# Reading the interface between a nanobody and a DUF503 protein

The starting design is a 115-residue nanobody set against a bacterial DUF503 domain-containing protein. Both its CDR loops and its framework touch the target.

Target: MIIGVLTLDFFLAYSHSLKEKRRFINSFIGRIQHRFNVSVSEVDFQDSWQRARIAVALVNSEGSMVRQVMDKILAEANDYPEAVLSGHKLDLY

Starting nanobody: QVQLQESGGGLVQAGGSLRLSCAASGSIVSDYSMTWYRQAPGKQREWVATMLPDGRTEYASSVEGRFTLSRDNAKNTVYLQMNSLKPEDTAVYYCNLQTRSAKYWGQGTQVTVSS

Here is the predicted structure of the unmutated complex.
């Protein structure tokens, strides 16, 4: 059993309020959940309107499958137009 | 279409300085978020610094105090002044222009810091 956790740090260059941040958070999370069978949530910086930390979790019998899915999600994060991906980390358990 | 051209990379000894340039066409640099990333061989891309449209700057902790963003609106160009360079700063540096709907990337410029 392999559990993967991808942590994504974003800087929200165009966010001017917590409302605008929530719009980004909901949009990104919704897109990931629609396209991938993963658990995803904001996990830090809830009081900041310009920073977000989002965690993605996946369980699989094969670590190669976890890495493939997480690589695709990372590419989505890098290409997402409203945010600067300022950090990422993949942990396998 | 938006095009970005990086320049200013090269070989420099540790402790030295370089200034990278990112010249833009098809968009105005002061209207958008301008970001520098870097990637060393065998490593994942690392965020370096971002300049917001209002001129505010944010830096990665590994470069804060050593690197400075600036821009010249008449030349439609963003600069990354890199001081006190270390071998760990060796990477290809990429410029990025980000709108609300799209991201645009330059080709990258190599920075090599020798000891």

Residues are numbered sequentially along each chain, without an antibody numbering scheme. Every structure and change in binding described here is computed, and none is measured.

The binder's Ser33, Gln98 and Arg100 gather around Tyr14, in a target loop. From CDR2, Thr50, Leu52 and Glu58 cover the target's Phe11, while Gln98 and Lys103 in CDR3 hydrogen-bond to target backbone between Asn78 and Ala83. Framework residues Tyr37, Trp47 and Gln44 meet the target's Leu85, Ser86 and His88, respectively.

Each step edits the baseline, the best design so far, and is compared with it.

## CDR3 beside the target's Pro81

Step 1. If you try S101T/A102L, what would you expect for binding?

Result: Essentially no predicted change, so the baseline stays. Both binder positions only graze the target's Pro81, before and after. The larger side chains seem to find nothing more to hold.

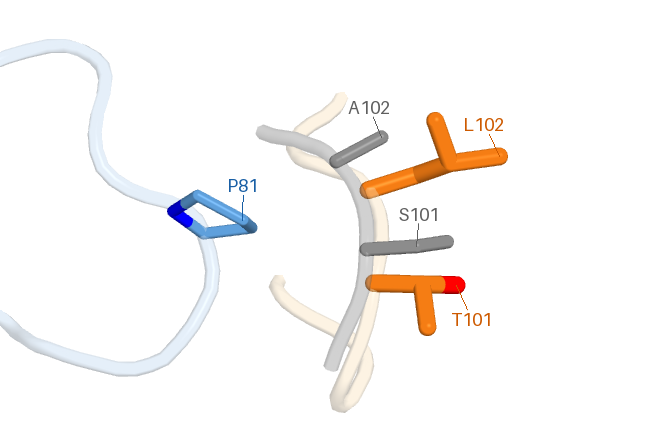
S101T/A102L near the target's Pro81, with old side chains in gray, new ones in orange and target residues in blue. In every panel, a dashed line is a polar contact in that particular model; the text follows the consensus of the predictions, so the two can differ.

Step 2. Can you make S101Q/K103T without losing predicted binding?

Result: Yes, binding is expected to hold steady, though the edits are not kept. The binder's Lys103 donated hydrogen bonds to the target backbone at Asn78, Tyr80 and Ala83, whereas the shorter Thr103 bonds to Asp79. Gln101 stays peripheral.

The binder's Gln98 switches a bond from Pro81 to Tyr80, and its Thr99 and Trp105 gain bonds to the target's Glu82 and Asp79. This rearrangement may make up for the lysine.

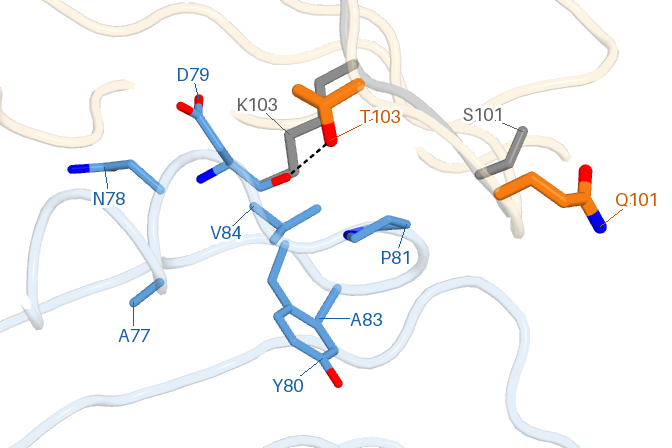
S101Q/K103T with the target's Asn78, Asp79, Tyr80, Pro81 and Ala83.

## Around the target's Phe11 and Tyr14

Step 3. How does T35D/L52K change modelled engagement with the target?

Result: It weakens it greatly, and the pair is dropped. The binder's Leu52 lay against the target's Phe11 and Ala13, and Thr35 brushed Val84. The variant cannot be placed reliably. Both edits bring charge to nonpolar surface, where shedding water is probably costly, but their effects cannot be separated.

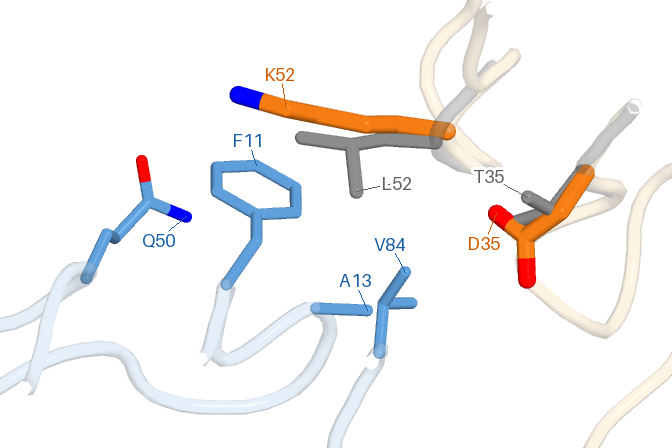
T35D/L52K laid onto the earlier design's pose, with the target's Phe11, Ala13, Gln50 and Val84.

Step 4. Is R56H/R100P predicted to gain or lose affinity?

Result: It loses predicted affinity and is set aside. In the baseline, the binder's Arg56 bonds to the target's Gln50, while Arg100 lies against Tyr14 and bonds to its backbone. The variant has no dependable pose. Proline cannot donate a hydrogen bond and restricts the loop's shape, which could matter, though His56 may contribute too.

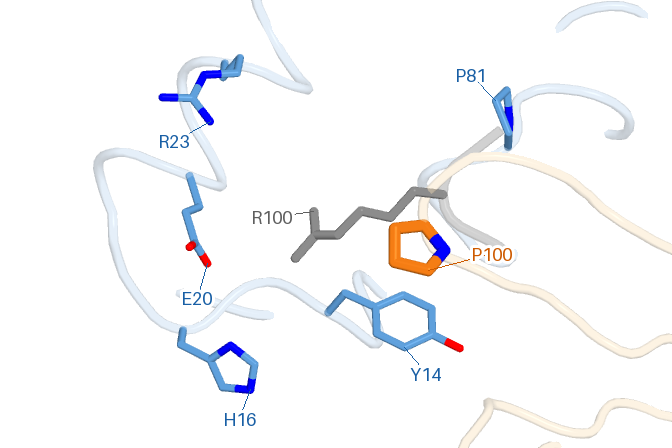
R100P with the target's Tyr14, His16, Glu20, Arg23 and Pro81.

Step 5. Does T99Y help or hurt predicted binding?

Result: It hurts in the model, so Thr99 stays. This CDR3 threonine only skims the target's Tyr14 and Pro81, and with tyrosine the binder's placement becomes uncertain. A large ring may crowd the gap or disturb the neighboring Gln98 and Arg100.

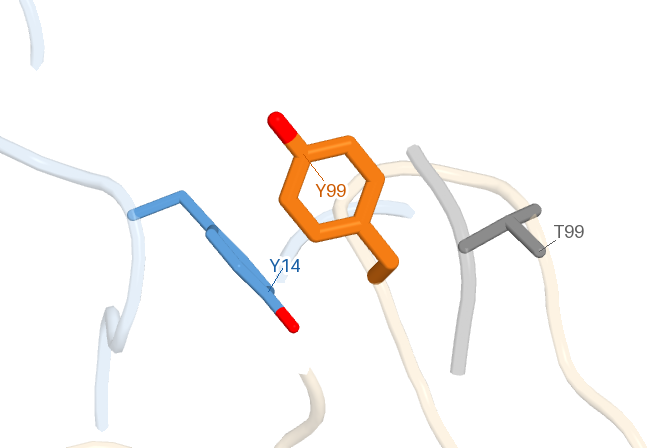
T99Y beside the target's Tyr14.

Step 6. Is a colleague right to expect R56G/S101I to bind more poorly than the baseline?

Result: No, predicted binding is comparable, and the baseline is unchanged. Glycine gives up the bond from the binder's Arg56 to the target's Gln50, and Ile101 remains on the fringe of Pro81. That bond looks dispensable here, which suggests a closer look at the proline in step 4.

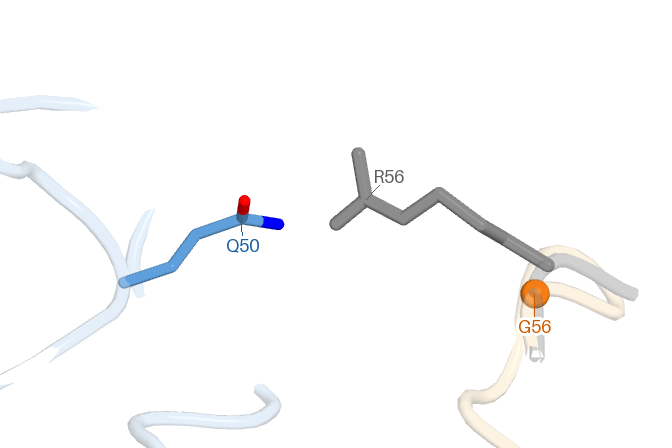
R56G near the target's Gln50.

Step 7. What would you anticipate from S33T alone?

Result: Essentially no change in computed binding, so it is not adopted here. Like serine, the binder's Thr33 makes a backbone hydrogen bond to the target's Tyr14. It adds a second bond there and shifts its packing from Tyr14 to Ala13, without a clear benefit.

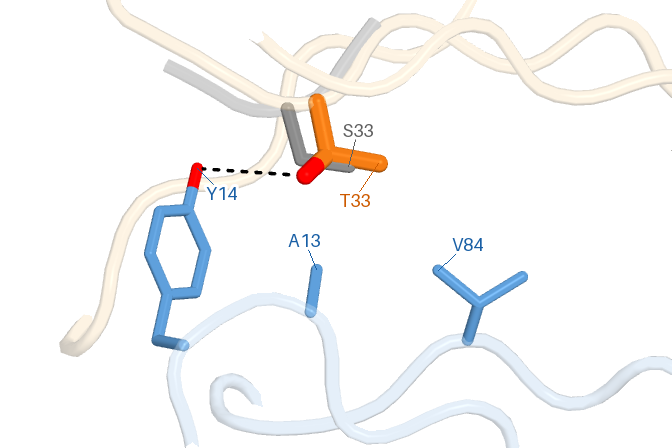
S33T with the target's Ala13, Tyr14 and Val84.

Step 8. Can you order Q98W/R100L and expect to keep binding?

Result: No, binding is predicted to drop, and both edits are discarded. The binder's Gln98 linked the target's Tyr14 to the backbone of Pro81 and Ala83, and Arg100 also held Tyr14. No reliable pose emerges for the variant. Leucine removes a positive charge near the target's Arg23, but the lost polar groups and added bulk plausibly outweigh that relief.

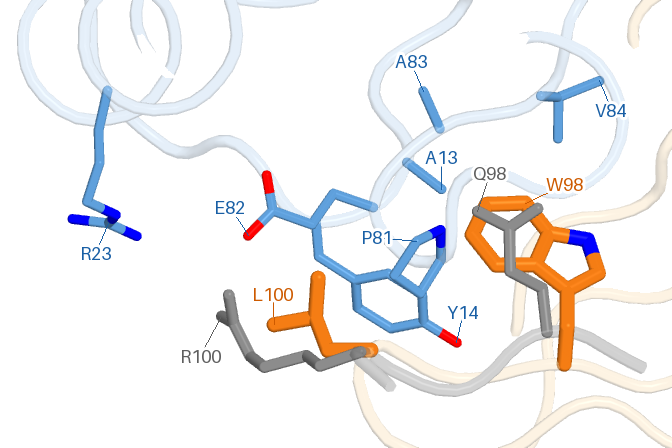
Q98W/R100L with the target's Tyr14, Arg23, Pro81 and Ala83.

Step 9. What does T99W do to modelled engagement?

Result: It weakens it sharply, so Thr99 stays again. The threonine's light touch on the target's Tyr14 and Pro81 gives way to an unsettled pose. Tryptophan is larger than tyrosine and fares worse, consistent with limited room here.

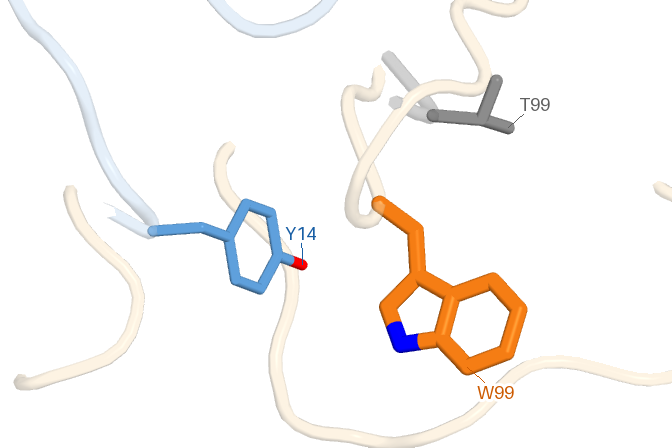
T99W beside the target's Tyr14.

## CDR1 and CDR2 across Phe11 and Ala13

Step 10. Does S33T/L52F gain or lose predicted affinity?

Result: It gains predicted affinity and becomes the baseline. The binder's Thr33 repeats its contacts from step 7, and Phe52 covers the target's Phe11 and Ala13 as leucine did. Because S33T alone made little difference, the phenylalanine is the likely source, perhaps in cooperation with Thr33. Its broad ring may fit this nonpolar patch more closely.

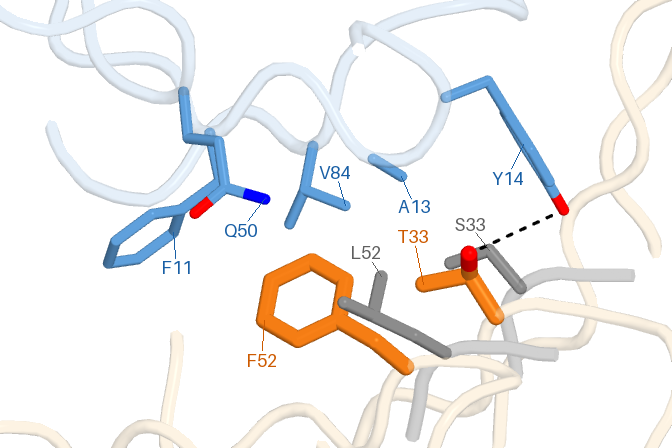
S33T/L52F with the target's Phe11, Ala13, Tyr14 and Val84.

Step 11. Is F52L/R56Q expected to help or hurt?

Result: It hurts predicted binding and is not kept. The binder's Leu52 still reaches the target's Phe11 and Ala13, but Gln56 makes no lasting contact in place of the Gln50 bond. In the framework, Trp47 trades the target's Phe11 for Val84, and Gln44 picks up Asp71 and Leu74. Since losing Arg56 was tolerated in step 6, the missing ring is the likelier cause.

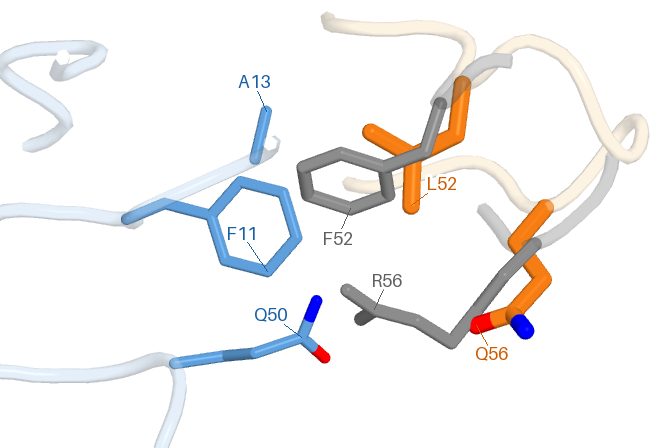
F52L/R56Q with the target's Phe11, Ala13 and Gln50.

Step 12. Would a colleague be right that T33M/R56D is predicted to bind more poorly?

Result: Yes, it is expected to bind far more poorly, so the baseline stands. The binder's Thr33 held the target's Ala13 and Tyr14, and Arg56 bonded to Gln50, but the variant has no trustworthy pose. Methionine is longer and lacks a hydroxyl, while aspartate reverses a charge. Either could be responsible.

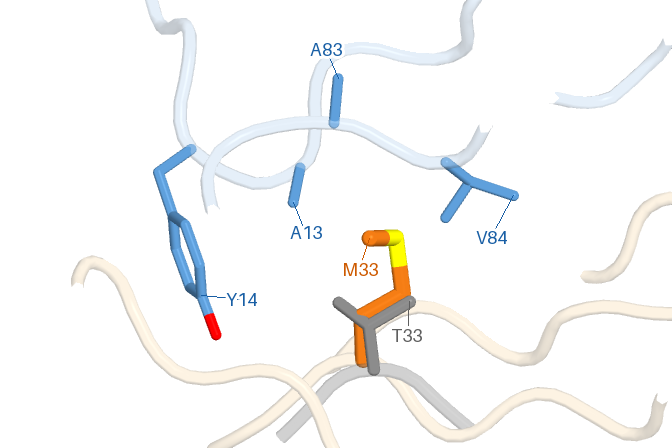
T33M with the target's Ala13, Tyr14, Ala83 and Val84.

Step 13. If you try T33F/E58Y, what outcome would you anticipate?

Result: A predicted decline, and the pair is left behind. The binder's Phe33 still touches the target's Ala13 but loses both hydrogen bonds to Tyr14, and Phe52 loses contact with Ala13. Tyr58 rests on Phe11 as glutamate did. Crowding at position 33 would fit these losses, although neither edit is tested alone.

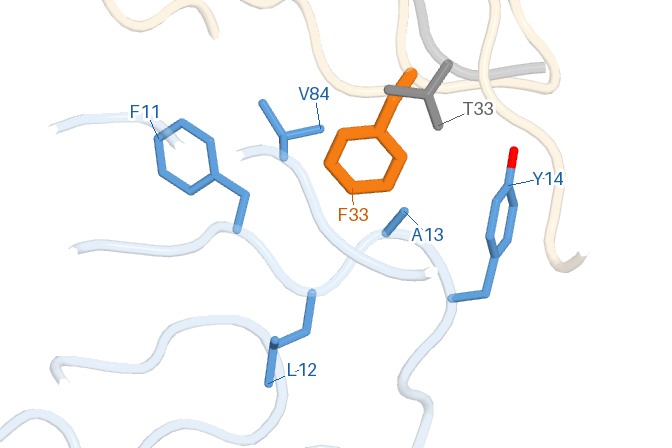
T33F with the target's Phe11, Ala13 and Tyr14.

Step 14. Can you make E58V/A102L without giving up predicted binding?

Result: No, binding is expected to fall, so neither edit is kept. The binder's Val58 retains contact with the target's Phe11, and Leu102 hardly reaches Pro81. Elsewhere, Thr33 loses one bond to the target's Tyr14, and Arg56 loses its bond to Gln50. A102L was tolerated in step 1, so suspicion falls on the short, branched valine, without proof.

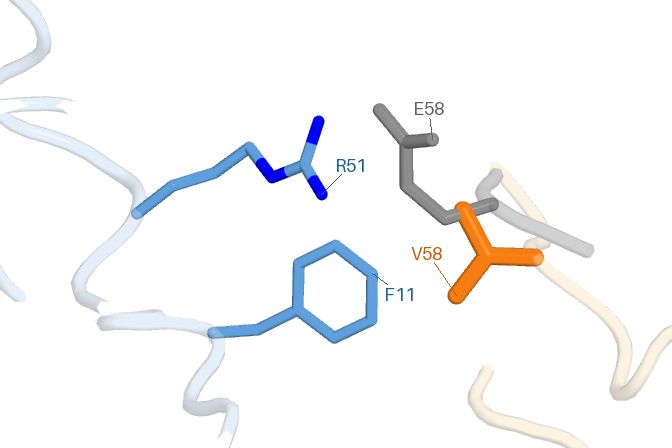
E58V with the target's Phe11 and Arg51.

## The loops facing Pro81 and Tyr14

Step 15. How does Q98N/S101K alter modelled engagement?

Result: It leaves it about unchanged, and the baseline remains. The binder's Asn98 keeps the bonds to the target's Tyr14 and Ala83 but loses the one to Pro81, which Lys101 only brushes. Elsewhere, Gln44 gains a bond to the target's Asp71, and Thr33 loses contact with Ala13. A shorter amide appears adequate at position 98.

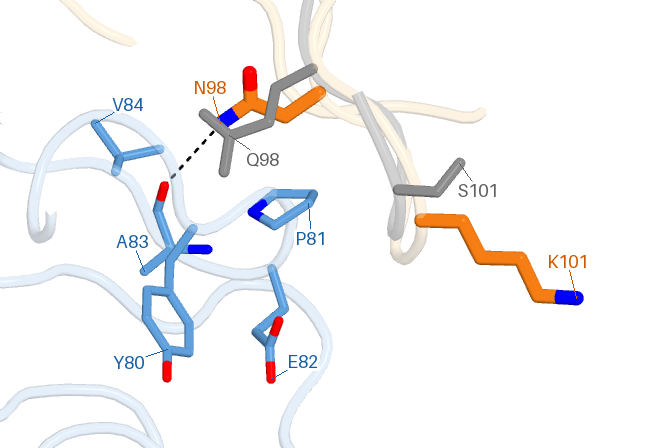
Q98N/S101K with the target's Tyr80, Pro81, Glu82 and Ala83.

Step 16. Is S101T/A102S predicted to gain or lose affinity?

Result: It gains predicted affinity, and both edits join the baseline. Both binder positions still only graze the target's Pro81, and Lys103 even loses its bond to the backbone of Ala83. The contacts do not explain the gain. Small polar side chains may suit this turn of CDR3, but neither edit can be credited alone.

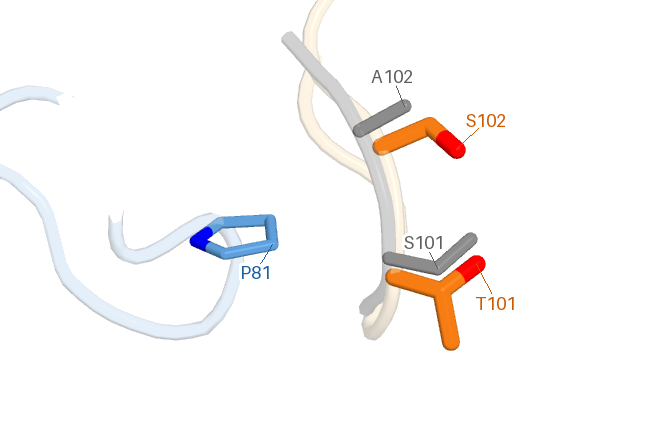
S101T/A102S near the target's Pro81.

Step 17. Does Y32W help or hurt in the model?

Result: It helps predicted binding and is carried forward. The binder's Trp32 has as little contact with the target's Tyr14 as tyrosine did, but Asp31 gains a backbone hydrogen bond to Tyr14 and Pro53 now presses against it. Arg100 is no longer close to the like charge of the target's Arg23, while Lys103 leaves Pro81. The tryptophan may act indirectly by settling nearby loops around Tyr14.

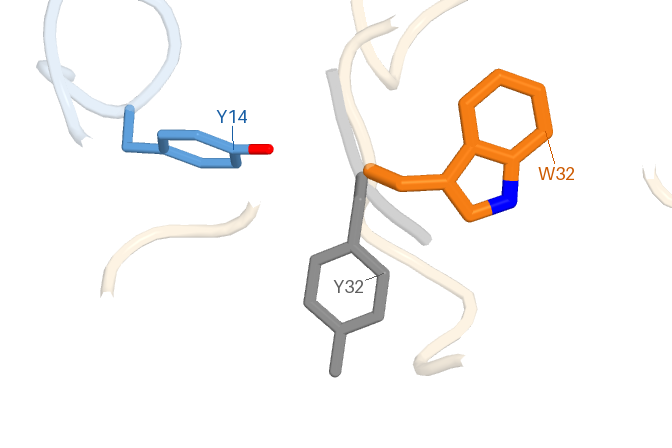
Y32W beside the target's Tyr14.

## The whole interface

The best design carries Y32W/S33T/L52F/S101T/A102S. It is predicted to bind far better than the start, with moderate confidence in the modelled interface.

Final nanobody: QVQLQESGGGLVQAGGSLRLSCAASGSIVSDWTMTWYRQAPGKQREWVATMFPDGRTEYASSVEGRFTLSRDNAKNTVYLQMNSLKPEDTAVYYCNLQTRTSKYWGQGTQVTVSS

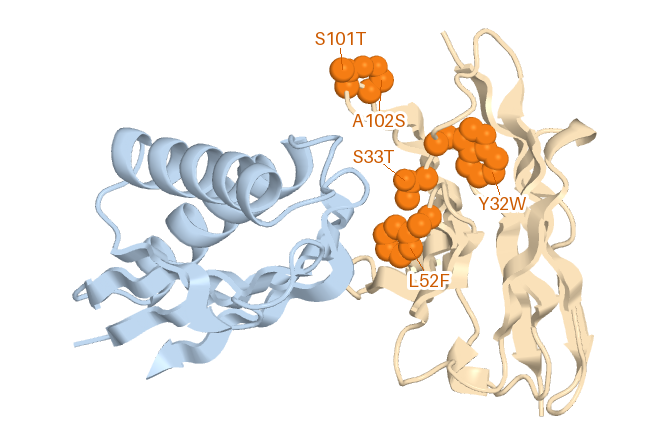
The final complex, with the target in pale blue, the binder in pale orange and side chains that differ from the start as orange spheres.

## What this target wants

The predictions favor a binder that surrounds the target's Tyr14, here with Asp31, Thr33, Pro53, Gln98 and Arg100, supported by tryptophan at 32. They favor a small hydroxyl side chain at binder position 33, and an aromatic ring at 52 over the target's Phe11 and Ala13. Glu58 and Arg100 are best retained, though their replacements were only tried in pairs.

The target backbone around Pro81 and Ala83 appears to suit an amide at binder position 98. Positions 56, 101 and 103 allow more variety, and the preferred combination at 101 and 102 is threonine with serine. The framework's Tyr37, Gln44 and Trp47 also hold the target, but were never varied.

The clearest thing to avoid is a large aromatic at binder position 99. Paired edits also argue against charge at 35 and 52, bulk at 33 and 98, and proline or leucine at 100.